# Recognizing a Helix-and-Loop Surface on an ANTAR Domain Protein

A surface that mixes aspartates, small hydrocarbon side chains and exposed backbone poses a chemical problem. Covering its nonpolar groups also strips water from the polar ones nearby, which then need new partners. Here that surface belongs to an ANTAR domain-containing protein from Actinomycetota, and the binder is a nanobody. All structures and outcomes described come from a model's predictions, and none from experiment.

Target sequence: MANPGRLQRQALTAVERSIEALGRGDPVSARMAIATALDRDQTGIYVGMADAVDLAAGMLEREEPVSDEAWSHLADAVGPGPLQALVEAVRH

Starting nanobody: QVQLVESGGGLVQPGGRLRLSCAASGFTSTPLNYQWYRQSPGTERELVAAISGYRDRTDYGDSVKGRFTISRDNAKTTVYLEMNSLKPEDTATYYCSAYQGGETYWGRGTQVTVSS

Modelled complex:
Amino acid sequence: MANPGRLQRQALTAVERSIEALGRGDPVSARMAIATALDRDQTGIYVGMADAVDLAAGMLEREEPVSDEAWSHLADAVGPGPLQALVEAVRH
Amino acid sequence: QVQLVESGGGLVQPGGRLRLSCAASGFTSTPLNYQWYRQSPGTERELVAAISGYRDRTDYGDSVKGRFTISRDNAKTTVYLEMNSLKPEDTATYYCSAYQGGETYWGRGTQVTVSS
């Protein structure tokens, strides 16, 4: 079994990749990355992040921009800190 | 302020079932993400189940998949853990937790003991 701390670091990196993919309008990469994050997650808190990413990716798949509400939902799901700063940096 | 109160723990025979409840209060309109964790003496705390606040996406620990089900009511203020086919190794203190805005809130825990 892989080291739990390593798995959680991998989960964090995958969330970052997912947010970045949403920021560049790439819902396929965003969904793939968040699925990886959820698979590595040892805490259960990433299930909410996965749900928020799925909503935003769905908008992109319908050729719609990610709405302000969807971005705000993702920002709330990741909570204050570096991930939220990344969400704010990539939303346009 | 979010408060979490677990109930439903107790003593049960192997193969039995229990339903745990977790009543959440003090939250606003923002949906909470909920988790159940457990910890037994001599082991690390482990994730049992999680449910997302937005669309009820679920995830389970490997040792309980197929036996336990997390769910919640329509008002999204009570979370349940339905525990079937209980085994002695499921004996633990079970904690409800909620994640909102980067903070995790914990209940006091409820004891589940699976023994003959």

Residues are numbered sequentially along each chain, without an antibody numbering scheme. Every mutation is in the nanobody, and each trial is built on and compared with the current lead, the best design so far.

At the outset, the nanobody's Q35, Y37, L47 and A50 meet the target's T43–G44 loop. CDR2 faces the helix bearing the target's V47, A50, D51 and D54, while Y99 of CDR3 rests on the target's I45.

## CDR2 and the acidic helix

Trial 1 combines Y54->F and R57->L, and predicted binding is much weaker. In the starting design, the nanobody's Y54 lies against the target's H73, and R57 against the target's V47 and A50. The mutations remove a hydroxyl and a positive charge near an acidic surface, and the model no longer places the nanobody reliably. Either change could be responsible.

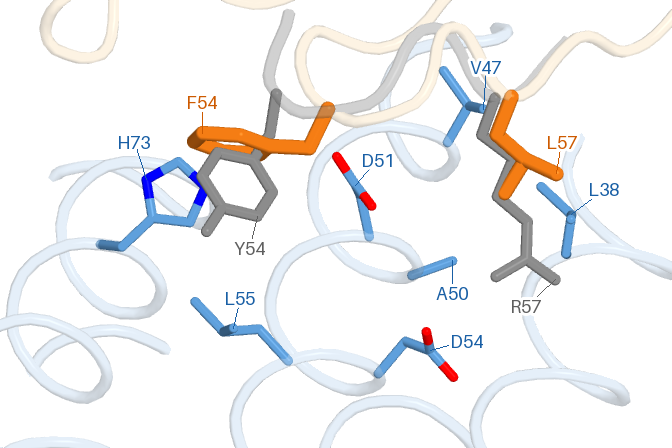
R57->L and Y54->F overlaid on the earlier pose near the target's V47, A50, D51 and H73, with old side chains gray, new ones orange and target residues blue. In every panel, a dashed line is a polar contact in that particular model; the text follows the consensus of the predictions, so the two can differ.

Trial 2 makes R55->K, which outperforms the starting design in silico and becomes the current lead. The arginine forms salt bridges with the target's D51 and D54. Lysine keeps the bridge to D54 and the backbone hydrogen bond to D51, while the nanobody's R57 takes up the bridge to D51. Sharing the acids between neighboring cations may be the advantage, although the nanobody's Q35 and S52 lose some packing.

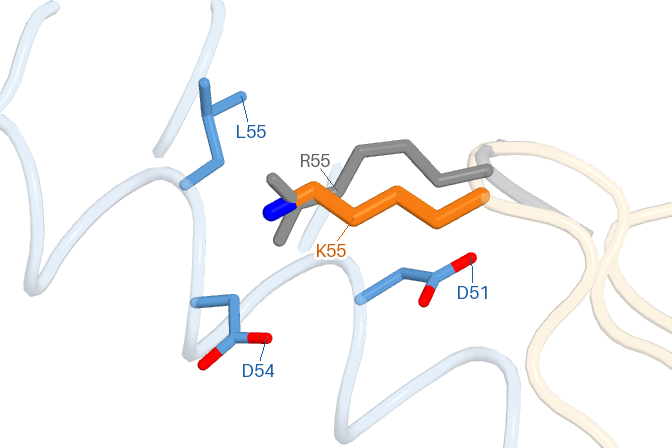
R55->K beside the target's D51, D54 and L55.

## CDR3 at the target's I45

In trial 3, Y99->M is predicted to bind far worse. In the current lead, the tyrosine covers the target's I45 and hydrogen bonds to the backbone of its A77. Methionine is hydrophobic but has neither a rigid ring nor a hydroxyl, and no dependable binding mode emerges.

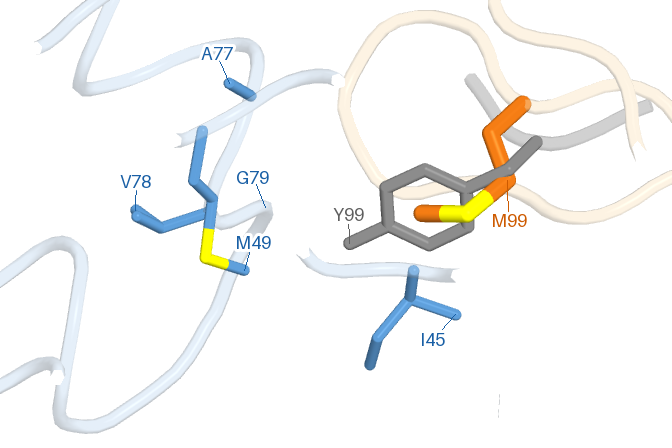
Y99->M near the target's I45, A77 and V78.

Trial 4 tests Y99->I, and the variant underperforms heavily in silico. Its position on the target is uncertain. Isoleucine could in principle pair with the target's I45, but it is shorter than tyrosine and offers no side-chain hydrogen bond to A77. Hydrophobicity alone appears insufficient.

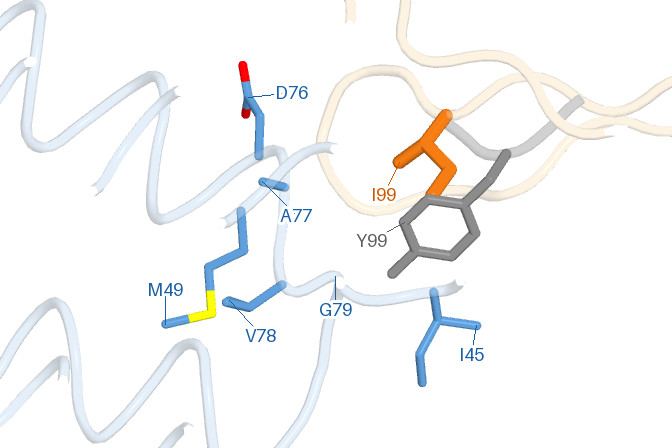
Y99->I with the target's I45, D76 and A77.

## Along the CDR2 strands

With T58->Y in trial 5, predicted binding is much weaker. The nanobody's T58 makes no consistent contact with the target, so the contacts do not explain why the variant lacks a reliable pose. A bulky ring might disturb the strand carrying its neighbor R57.

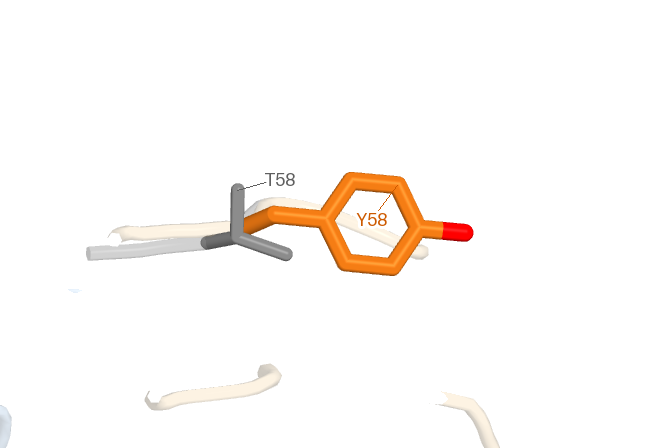
T58->Y, with no target residue close enough to draw.

Trial 6 introduces I51->V and is predicted to bind worse. Both side chains only graze the target's V47, so the interface shows no clear cause. Position 51 usually points into a nanobody's body, where losing a methylene group could loosen the support for CDR2.

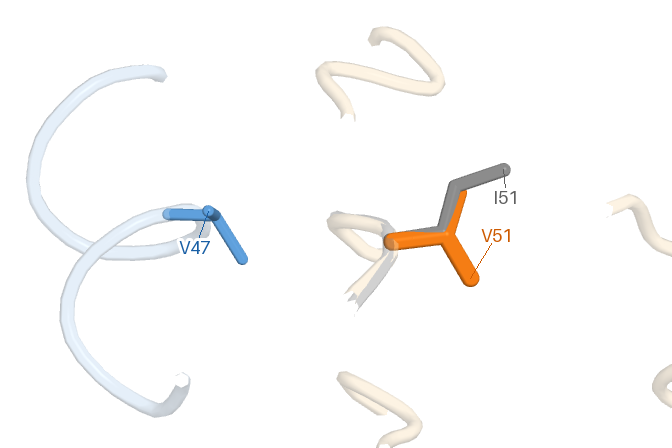
I51->V near the target's V47.

R57->F, in trial 7, underperforms the current lead by a wide margin in silico. Here the nanobody's arginine lies along the target's V47 and A50 and forms salt bridges with D51 and D54. Phenylalanine supplies nonpolar surface but no partner for the carboxylates, which may be why the model finds no convincing complex.

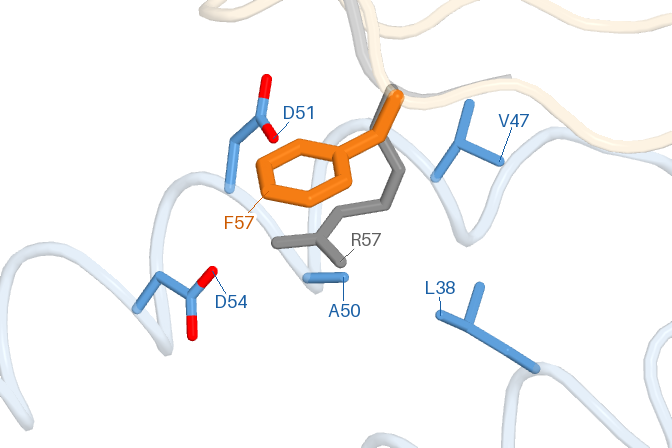
R57->F overlaid on the earlier pose, by the target's V47, A50, D51 and D54.

Trial 8 makes S52->R, and predicted binding is far weaker. The nanobody's serine sits against the target's V47 and hydrogen bonds to D51. A cation might seem suited to that acid, yet the variant has no settled pose. Arginine is probably too large for a position so close to the helix.

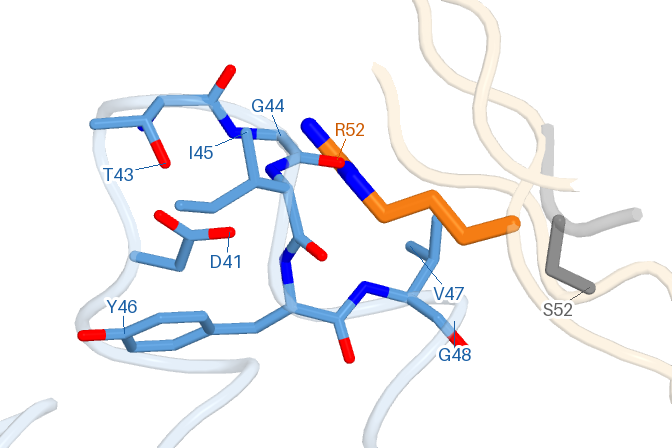
S52->R overlaid on the earlier pose, near the target's G44, V47 and G48.

## Side-chain chemistry at positions 99 and 57

Trial 9, Y99->V, is predicted to bind much worse. Valine has little reach with which to cover the target's I45, and no polar group for the backbone of A77. As with isoleucine, the model cannot dock the variant convincingly.

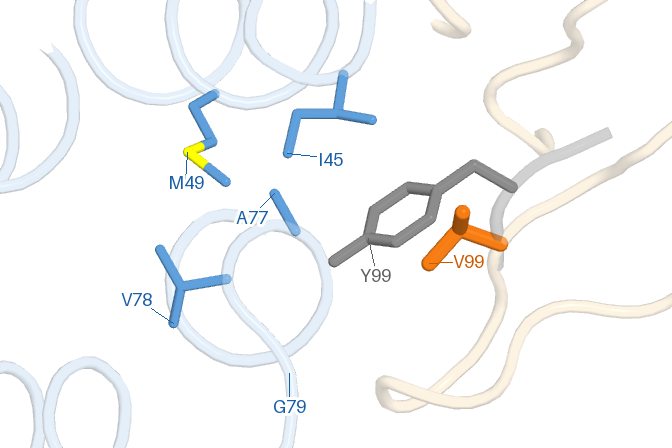
Y99->V facing the target's I45, A77 and V78.

Y99->H follows in trial 10 and strongly underperforms in silico. Histidine retains an aromatic ring and can hydrogen bond, but the binding mode is again unresolved. Its smaller, more polar ring probably cannot match tyrosine's span from the target's I45 to A77.

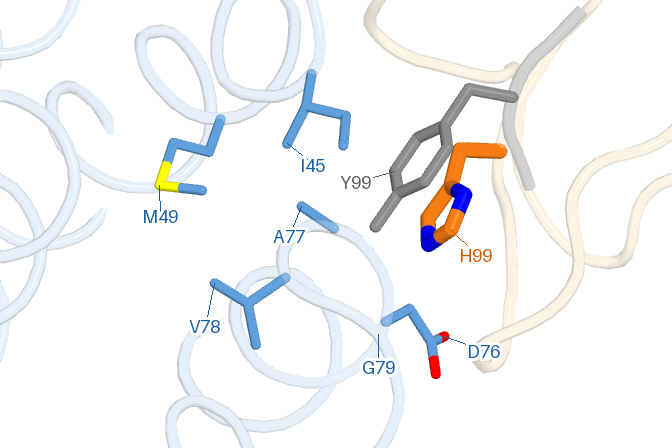
Y99->H among the target's I45, D76, A77 and V78.

For Y99->A in trial 11, predicted binding is far weaker, and the pose is unreliable. Alanine removes the ring that lies on the target's I45 while adding nothing likely to clash. This suggests that the tyrosine contributes actively, and that the other replacements suffer from more than crowding.

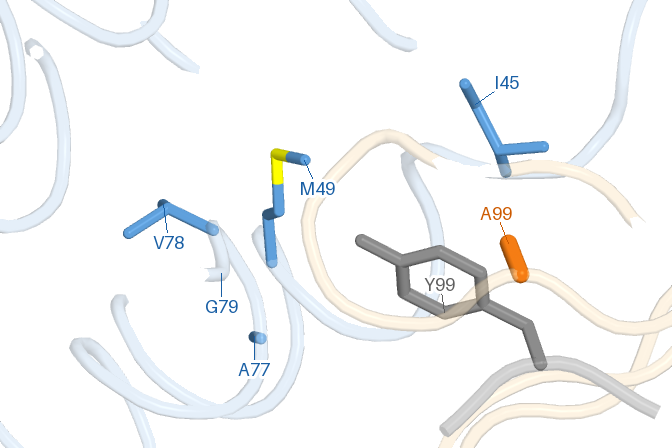
Y99->A opposite the target's I45 and A77.

Trial 12 tries R57->Q, which is predicted to bind far worse and yields no trustworthy complex. Glutamine can donate hydrogen bonds, but it is neutral and shorter than arginine. Together with phenylalanine, it suggests that both reach and charge matter for crossing the target's V47 and A50 to meet D51 and D54.

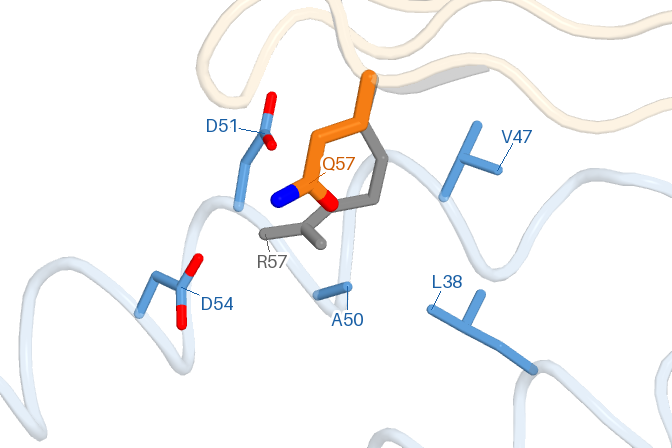
R57->Q overlaid on the earlier pose, beside the target's V47, A50, D51 and D54.

## The CDR2 turn and the CDR3 contact

Trial 13 pairs Y54->G with D56->G, and predicted binding is stronger, so both are carried into the current lead. Beforehand, the nanobody's Y54 rests on the target's D51 and hydrogen bonds to it through the backbone, while D56 barely reaches that residue. Both glycines contact it only lightly. Glycine may ease the turn, and removing the nanobody's aspartate may relieve repulsion from the acidic helix. The trial cannot separate these effects.

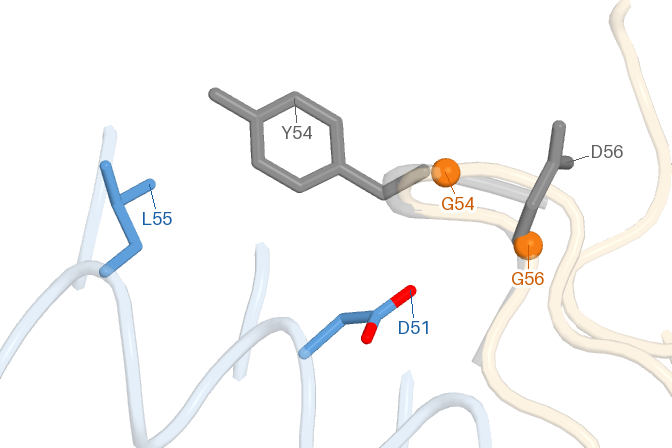
Y54->G and D56->G near the target's D51 and L55.

In trial 14, Y99->E underperforms the new lead greatly in silico. The tyrosine still lies on the target's I45, now with its hydrogen bond going to the backbone of V78. Glutamate would put a negative charge against hydrocarbon and backbone carbonyls, a likely mismatch, and no reliable pose is found.

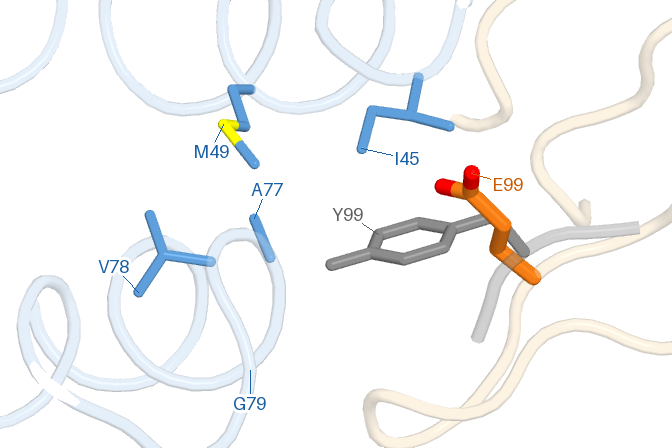
Y99->E overlaid on the earlier pose, near the target's I45, A77 and V78.

## CDR1 and neighboring positions

Trial 15 makes N33->S, which is predicted to bind better and joins the current lead. The asparagine brushes the target's G48, whereas serine lightly touches G44, I45, V47 and G48. The nanobody's Q35 gains a hydrogen bond to the backbone of the target's G44, though Y99 loses its bond to V78. The smaller side chain may let CDR1 settle closer to this glycine-rich stretch.

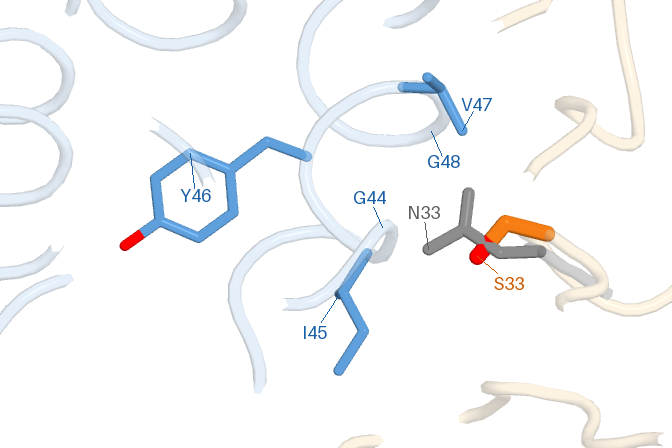
N33->S beside the target's G44, I45, V47 and G48.

With Y99->K in trial 16, predicted binding is much weaker. Lysine has length and a hydrogen-bond donor but no flat face, and the model cannot position the variant with confidence. In this lead the tyrosine's only steady contact is with the target's I45, which suggests that the ring matters in its own right.

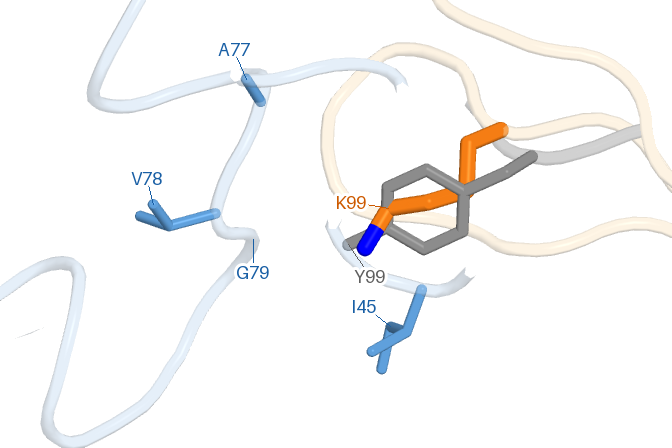
Y99->K near the target's I45, A77 and V78.

Trial 17, I51->L, leaves predicted binding essentially unchanged, and the current lead keeps isoleucine. Leucine makes the same glancing contact with the target's V47. Since it preserves the volume that valine reduces, size may matter more than branching here.

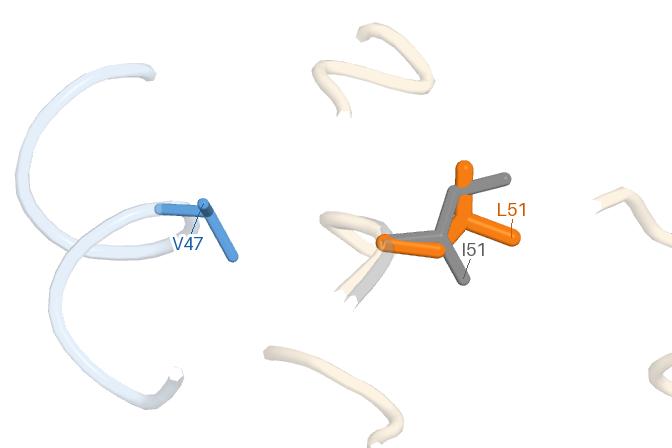
I51->L next to the target's V47.

S52->Y, in trial 18, is predicted to bind far worse, with no credible pose. Tyrosine keeps a hydroxyl but carries it beyond a large ring, where it is unlikely to reproduce serine's bond to the target's D51. As with arginine, crowding near the target's V47 is the likely difficulty.

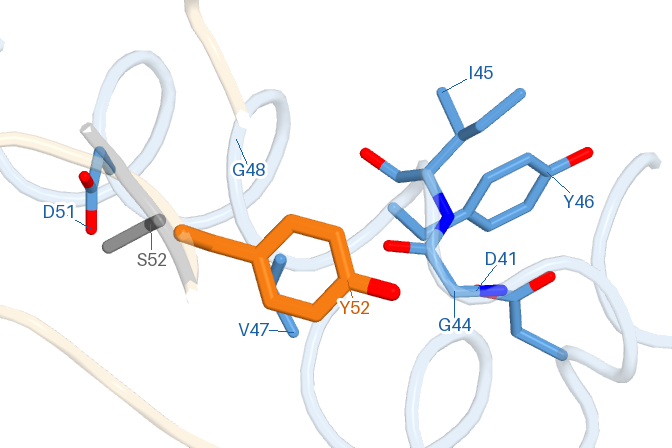
S52->Y overlaid on the earlier pose, by the target's V47, G48 and D51.

Trial 19 introduces L32->H, which outperforms the current lead in silico and is kept. Leucine touches the target's A77, while histidine lies against both D76 and A77. The nanobody's Y99 also regains hydrogen bonds to the backbone of the target's A77 and V78. A polar ring may suit this partly acidic helix end better, and may help align the tyrosine.

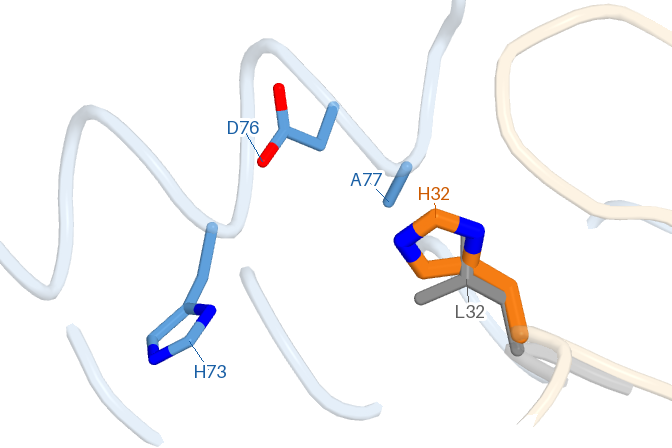
L32->H near the target's H73, D76 and A77.

## What this target wants from a binder

The best design carries L32->H, N33->S, Y54->G, R55->K and D56->G. It is predicted to bind far better than the starting nanobody, with a confidently modelled interface.

Final nanobody: QVQLVESGGGLVQPGGRLRLSCAASGFTSTPHSYQWYRQSPGTERELVAAISGGKGRTDYGDSVKGRFTISRDNAKTTVYLEMNSLKPEDTATYYCSAYQGGETYWGRGTQVTVSS

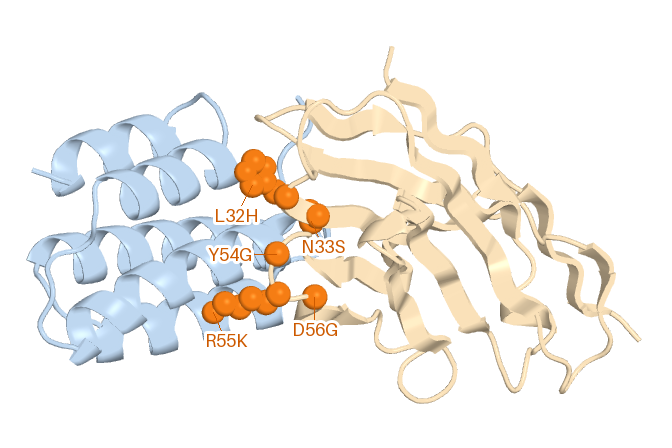
The final complex, with the target pale blue, the nanobody pale orange and side chains that differ from the start as orange spheres.

The predictions favor tyrosine at nanobody position 99, covering the target's I45 and reaching the backbone of A77 and V78. They favor arginine at 57, lying across the target's V47 and A50 and pairing with D51 and D54, and a small hydroxyl side chain at 52 for the target's D51. Lysine at 55, flanked by glycines introduced together, suits the CDR2 turn, whose backbone also bonds to that aspartate.

In CDR1, the predictions prefer histidine at 32 and serine at 33. The nanobody's Q35 and Y37 hydrogen bond to the backbone of the target's G44 and T43, with its L47 and A50 packed alongside, although these four positions are untested.

The changes to avoid, by these predictions, are aliphatic, charged or histidine replacements for Y99, neutral replacements for R57, bulk at 52, tyrosine at 58, and a smaller side chain at 51.